# A minibinder against a DUF4412 protein

Our target was a DUF4412 domain-containing protein from Bacteroidota.

Target sequence: MDEKHPFYGLAPSSATLKFKGDKFCMEMSTMGMFNTAIIGDTKAQTIAQTVRFLDIKQACIEKESEIAKDNSEYELIIEETKETKKIAGLNCIKLNVSMAKNPDVKFEAWYTKDLGMVNCNKLNPYHQVKGMLMDYRAKKMGLEMHFIAKTFVHNEIPDNTFDIPASLKIVSKEEMQKLFDSWQ

Starting binder sequence: LIFNGSDGDLEVKIEVEASEEIKEIYPKSKGHQPQVAMLMTLWVMFAFNSEFGDAVAKQMIKIAEESQ

Folding the sequences together gives this model.
Amino acid sequence: MDEKHPFYGLAPSSATLKFKGDKFCMEMSTMGMFNTAIIGDTKAQTIAQTVRFLDIKQACIEKESEIAKDNSEYELIIEETKETKKIAGLNCIKLNVSMAKNPDVKFEAWYTKDLGMVNCNKLNPYHQVKGMLMDYRAKKMGLEMHFIAKTFVHNEIPDNTFDIPASLKIVSKEEMQKLFDSWQ
Amino acid sequence: LIFNGSDGDLEVKIEVEASEEIKEIYPKSKGHQPQVAMLMTLWVMFAFNSEFGDAVAKQMIKIAEESQ
Repeated sequence: MDEKHPFYGLAPSSATLKFKGDKFCMEMSTMGMFNTAIIGDTKAQTIAQTVRFLDIKQACIEKESEIAKDNSEYELIIEETKETKKIAGLNCIKLNVSMAKNPDVKFEAWYTKDLGMVNCNKLNPYHQVKGMLMDYRAKKMGLEMHFIAKTFVHNEIPDNTFDIPASLKIVSKEEMQKLFDSWQ
Repeated sequence: LIFNGSDGDLEVKIEVEASEEIKEIYPKSKGHQPQVAMLMTLWVMFAFNSEFGDAVAKQMIKIAEESQ
């Protein structure tokens, strides 16, 4: 992002990803007051998407069949290579990735076996990858976001990190989608 | 260094970098940049949700086009 652009500080730039057992939580805060999270349970095969902004406090939950539909719409063809490099001090292996529904769209990803974590991608399109993604992409409608793991810390994480806060209203996918449509 | 999951709690800081196409939406959205920043956040976080990801991307593009 160009630092001279008048809204440079508004664009999202980092997220925190937390793991404990079969659960993960990825969080991002934008402008200090727009808070989003994904809370996943790989054993139960559920994903909650949460949004908190002012008086908006909503969560939407997807289960196995909905997750499978998402992954089939965003199916990846993944080929492991022998190329290696270090990312954040971890040994990483390069993946050649293409989109099954648009094979001309090709990119790379990098994952590590150093942390074990063979099931951490079970609920996303990278589910074939038996290790933690350290450098990966999400591409949709010609737009791309690039995710790079920079640091990691082995800290005790409270169990309630992976609970949907009681203050959030559970809503349908249609109701949460109306939120996105209303921002003009 | 090799772990198994029983060691297990991990916190990772992830840096997020937008593609050039996304970067071009931002300046085109004059007068709506906070809304686009929130939509970019949703797109990052919900990219693998096929319905939300498509809806957010369409809305960002629409705002950029209508703000020209």

Every structure and binding change here came from a computer model's assessment of each variant's interface, and none was measured.

## Helix 3 and the loop before it

We began with Asn49Ser, which was predicted to leave binding about the same. In the binder's loop before helix 3, asparagine had hydrogen-bonded to target Glu62, and serine did likewise. Either small polar side chain apparently served, and the starting sequence remained our working design.

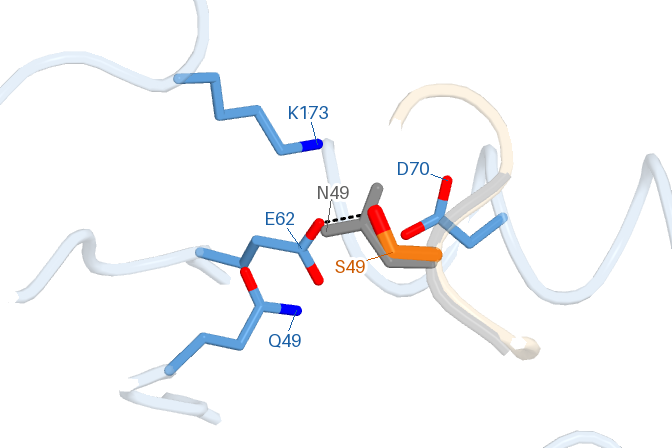
Asn49Ser is shown with the old side chain in gray, the new one in orange, and target Gln49, Glu62, Asp70 and Lys173 in blue. Here and below, any dashes link polar atoms that lie close in one sampled model; some don't hold up in repeat predictions, and the text doesn't count them.

Lys23Glu/Ser50Asn was predicted to diminish binding sharply. Binder Lys23, in helix 1, had only grazed target Met1, while Ser50, at the start of helix 3, had hydrogen-bonded to target Asp70. The altered binder could not be placed reliably, so there were no new contacts to explain the loss. Neither substitution was kept.

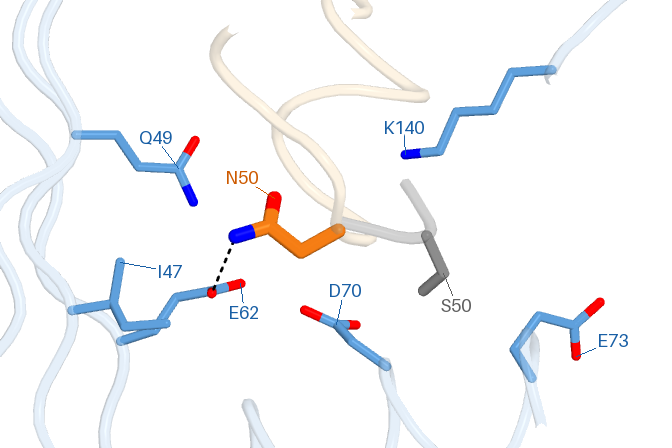
Ser50Asn appears with target Glu62, Asp70, Glu73 and Lys140.

Next came Phe52Leu, predicted to boost binding. The phenylalanine in binder helix 3 had rested against target Gln49, Cys60, Lys173, Met176, Gln177 and Phe180. Leucine retained just Lys173, Gln177 and Phe180. Why would touching less help? Perhaps a smaller hydrophobic side chain sat more comfortably against that target helix, though the contacts did not settle it. This became the working design.

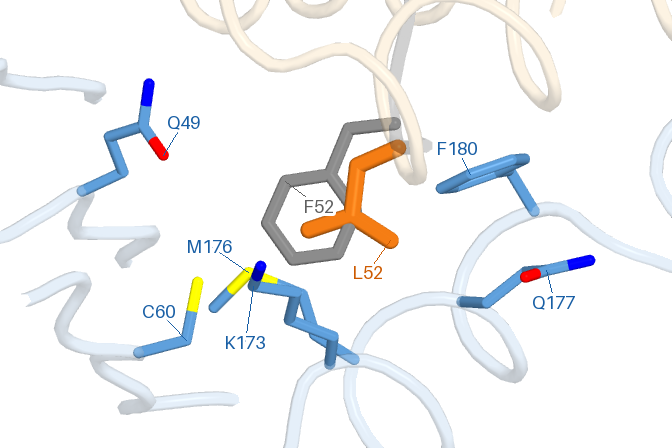
Phe52Leu is drawn with target Gln49, Cys60, Lys173, Met176, Gln177 and Phe180.

## Helix 2 and its neighbors

With Ala18Trp/Trp43Leu, the prediction was a boost in binding. At the end of the binder's strand, Ala18 had touched only target Met145; tryptophan also lay against target Pro12 and hydrogen-bonded to its backbone. In binder helix 2, Leu43 kept the old tryptophan's contacts with target Leu143 and Met145 but gave up Lys140 and Glu144.

Notice that both positions met the same methionine. The large ring may have fitted this patch better from the strand, but neither substitution was tested alone. Both were carried forward.

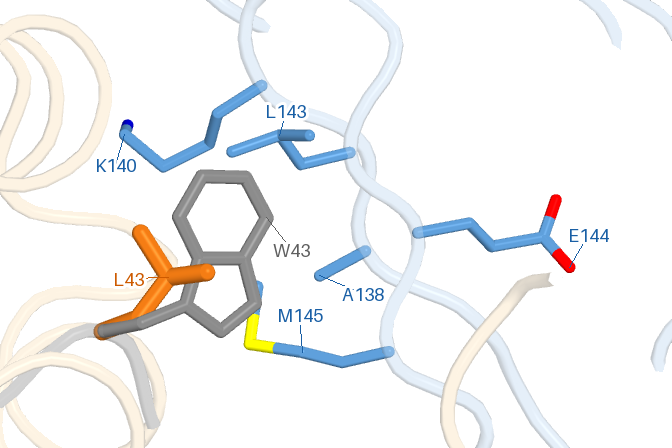
Trp43Leu is shown with target Lys140, Leu143, Glu144 and Met145.

Ser50Asn, now by itself, made no appreciable difference to predicted binding. Asparagine stayed attached to target Asp70, lost contact with Tyr74, and added hydrogen bonds to Glu73 and Lys140. That cast suspicion on Lys23Glu, or the combination, for the earlier loss, although the working design had since changed. Serine stayed.

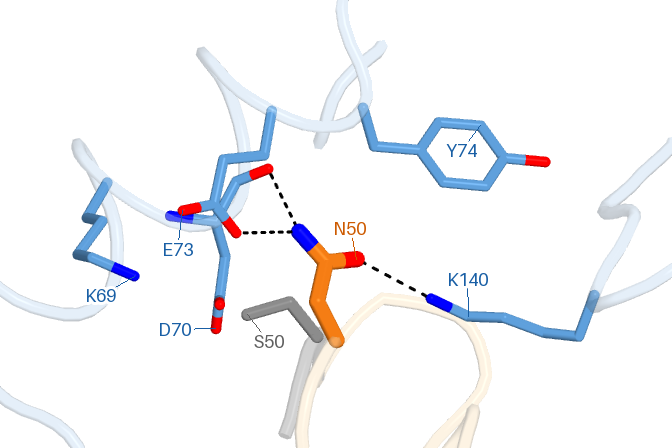
Ser50Asn appears with target Asp70, Glu73, Tyr74 and Lys140.

The Met45Tyr/Ser50Gln design was predicted to diminish binding. Met45, in binder helix 2, had lain across the target's sheet at Thr36, Ala37, Ile38, Gln49 and Thr50. Tyrosine covered much of that surface and hydrogen-bonded to the backbones of Ala37 and Thr50. Binder Gln50 traded serine's side-chain bond to target Asp70 for one to Lys140. A rigid ring may have suited the sheet less than flexible methionine, or the trade may have been costly. Both were dropped.

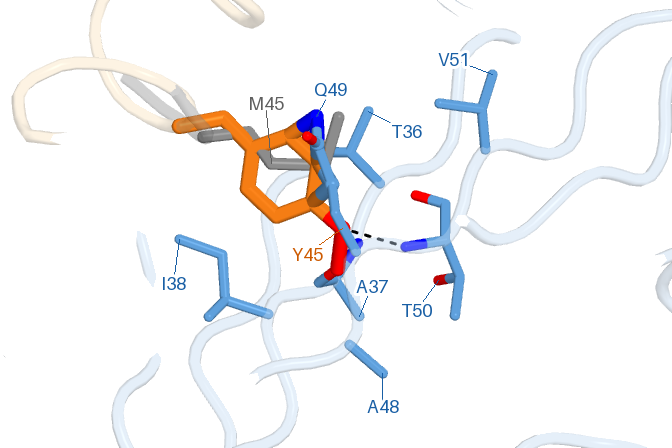
Met45Tyr is drawn with target Thr36, Ala37, Ile38, Gln49 and Thr50.

## Around the rim of the interface

Predicted binding held steady with Pro27Tyr/Pro34Arg/Phe48Leu. In binder helix 1, Tyr27 reached target Pro6 and Phe7, where proline had no lasting partner. Arg34, in helix 2, touched target Met31 as proline had. In the following loop, Leu48 kept target Asn124 and Pro125 but lost phenylalanine's reach to Tyr126 and Ala138. Gains and losses may have cancelled, and the working design stood.

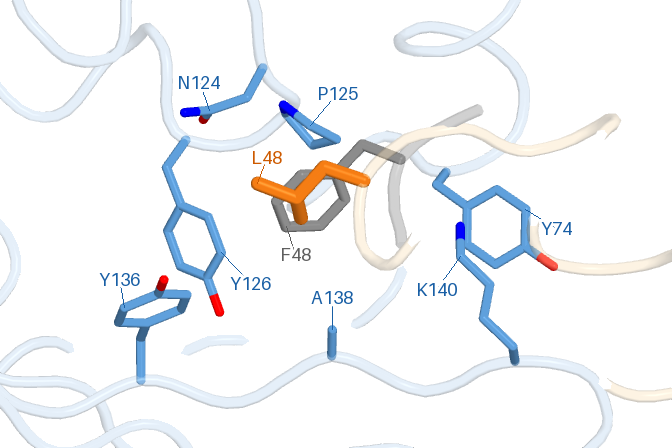
Phe48Leu is shown with target Asn124, Pro125, Tyr126 and Ala138.

Lys62Ser was predicted to be neutral for binding. This lysine in binder helix 3 had merely brushed target Gln184, and serine made no consistent contact, so there was probably little to lose. Lysine remained.

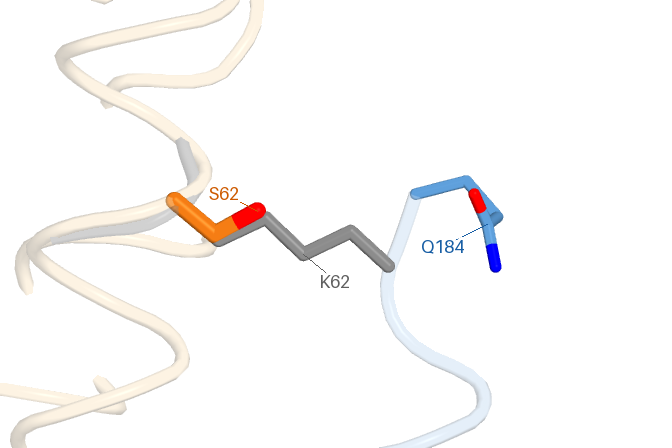
Lys62Ser appears with target Gln184.

For Pro27Asn/Val56Tyr, modelled binding was essentially unchanged. Binder Asn27 only skimmed target His5, Pro6 and Phe7. In helix 3, Tyr56 exchanged valine's hydrophobic contact with target Phe180 for a hydrogen bond to the Met176 backbone, possibly an even exchange. Neither was adopted.

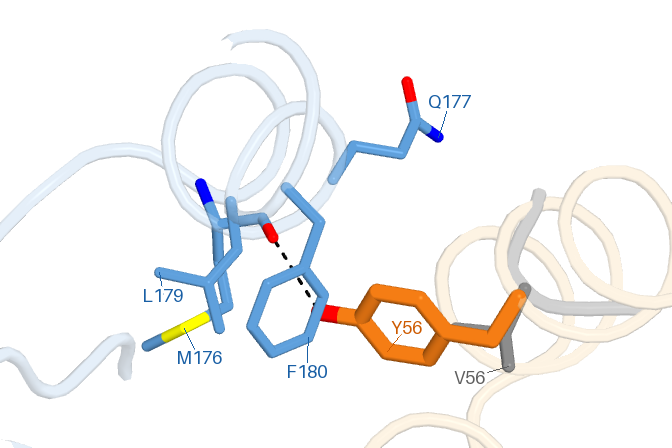
Val56Tyr is drawn with target Met176, Gln177, Leu179 and Phe180.

Gln33Tyr left predicted binding where it was. Glutamine, in binder helix 2, had scarcely reached target Tyr8, whereas tyrosine leaned on His5 and Phe7. Extra contact with the target's amino-terminal stretch seemed worth little here, and the working design kept glutamine.

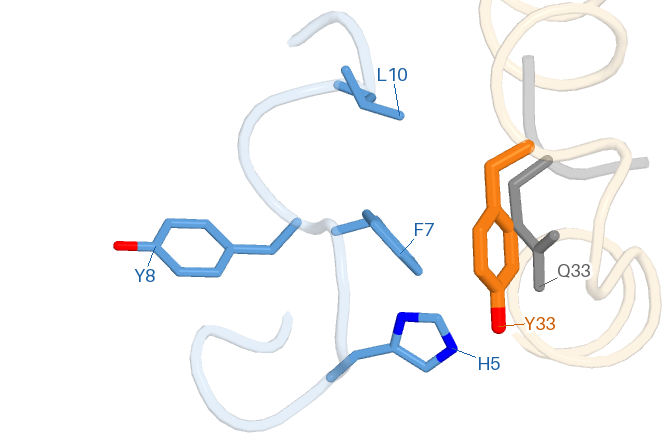
Gln33Tyr is shown with target His5, Phe7, Tyr8 and Leu10.

## The paired strand and its entry loop

Leu10Ser/Glu11Ser/Pro27Glu was predicted to boost binding. Picture the binder's strand running between two target strands, held by backbone hydrogen bonds on either side. Both serines preserved that pairing, Ser10 with target Phe19 and Ser11 with target Val153. Leucine's contact with target His154 disappeared, as did glutamate's with Thr16 and Lys18. But binder Ser11 now hydrogen-bonded to target Asn155, and binder Asp9 paired with that residue's backbone. Over in helix 1, Glu27 picked up target Met1.

Smaller side chains may have let the pairing extend, although no single substitution could be credited. All three entered the working design.

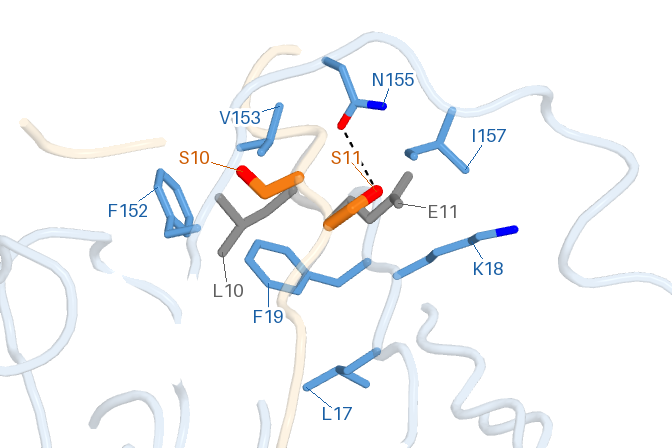
Leu10Ser/Glu11Ser appears with target Lys18, Phe19, Phe152, Val153 and Asn155.

Val12Phe/Lys13Glu/Thr41Gln brought no clear change in predicted binding. On the binder's strand, Phe12 lost valine's contact with target Ala149 but reached Leu115, Met117 and Met134. Binder Glu13 kept lysine's backbone pairing and added a hydrogen bond to target Thr151. In helix 2, Gln41 retained threonine's bond to target Thr30 and added bonds to Met28, Phe34 and Thr36. Losses elsewhere, including binder Ser11's backbone bond to target Asn155, may have offset all this. The set was left behind.

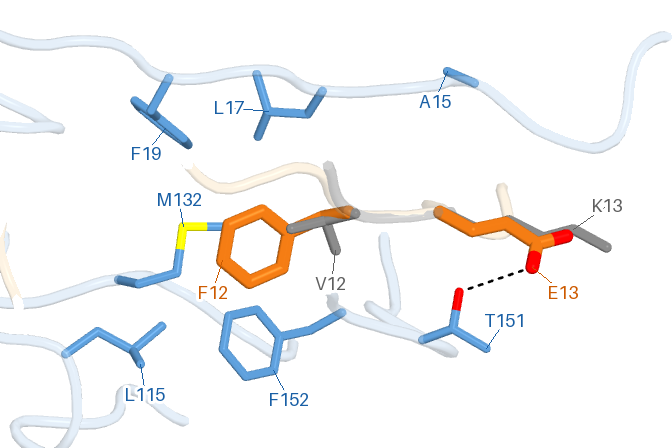
Val12Phe/Lys13Glu is drawn with target Leu17, Phe19, Leu115, Met132, Thr151 and Phe152.

With Gly8Ser, binding was expected to stay about level. In the binder loop entering the strand, both residues made only glancing contact with target Phe19 and His154. Binder Phe3 lost its hold on target Leu115 and His154 at no evident cost. Glycine stayed.

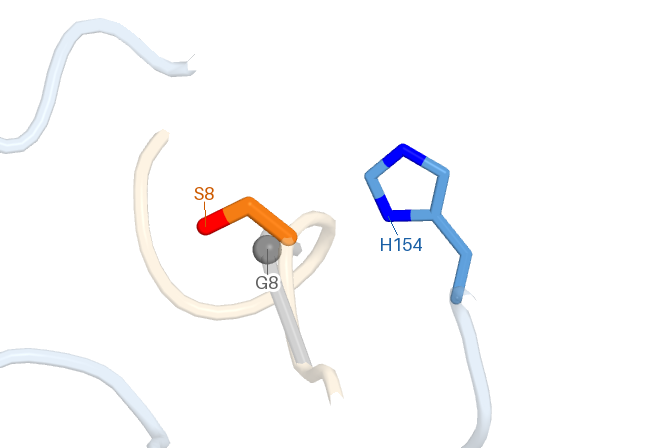
Gly8Ser is shown with target His154.

## Around target Lys140

Asp54Met was predicted neither to boost nor to diminish binding. Aspartate, in binder helix 3, had formed a salt bridge with target Lys140 and a hydrogen bond with Tyr74. Methionine instead settled against target Met141. Hydrophobic contact may have compensated for the polar bonds, and aspartate was retained.

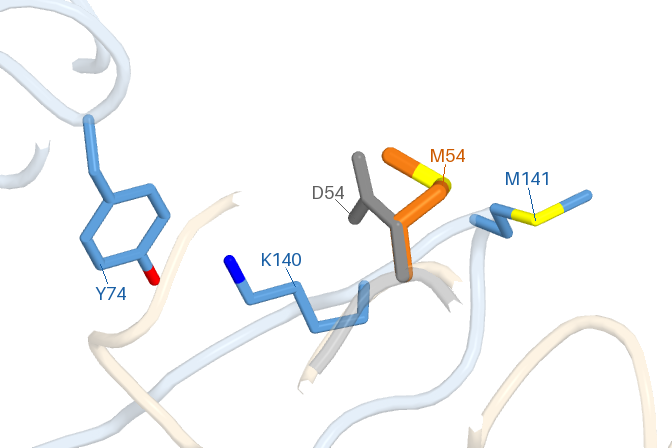
Asp54Met appears with target Tyr74, Lys140 and Met141.

Asn49Ser, made in the current working design, had little effect on predicted binding. The binder's loop asparagine now bonded to target Gln49; serine bonded to Glu62 and, through its backbone, to Lys140. Meanwhile, binder Asp54 lost its salt bridge. This polar patch seemed to allow several comparable arrangements, and asparagine stayed.

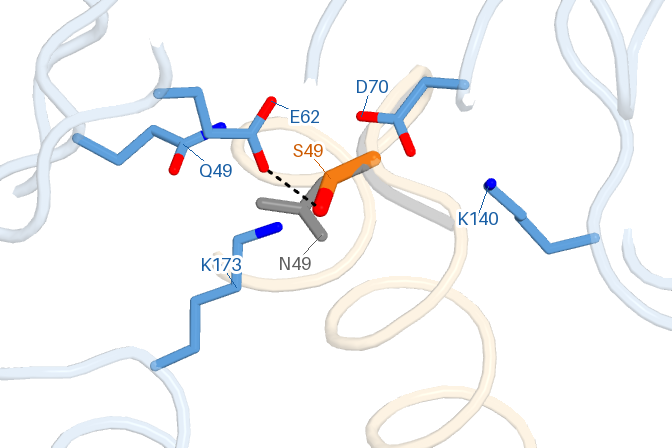
Asn49Ser is drawn with target Gln49, Glu62, Asp70, Lys140 and Lys173.

## The interface as a whole

The best design overall carried Leu10Ser/Glu11Ser/Ala18Trp/Pro27Glu/Trp43Leu/Phe52Leu, together predicted to boost binding greatly over the start.

Its sequence was: LIFNGSDGDSSVKIEVEWSEEIKEIYEKSKGHQPQVAMLMTLLVMFAFNSELGDAVAKQMIKIAEESQ

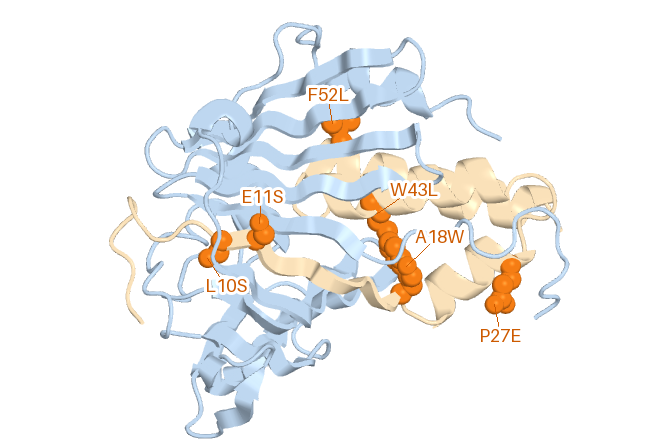
The whole complex shows the target in pale blue and the binder in pale orange, with side chains that differ from the start as orange spheres.

So what did this target want? The predictions favored a binder strand paired on both sides across positions 10 to 17, with small polar residues at 10 and 11, introduced alongside Glu27, and hydrophobic ones at 12, 14 and 16. They favored tryptophan at 18 together with leucine at 43 around target Met145, and leucine over phenylalanine at 52, the only gain traced to one substitution.

In the best model, binder Met38, Leu42, Val44, Met45 and Phe46 supplied a hydrophobic helical face, while Ser50 hydrogen-bonded to target Asp70. The predictions argued against Met45Tyr/Ser50Gln and especially Lys23Glu/Ser50Asn, and gave no clear reward to designs that added aromatic rings at the rim. They favored preserving the backbone pairing and matching side-chain size to each site over simply accumulating contacts.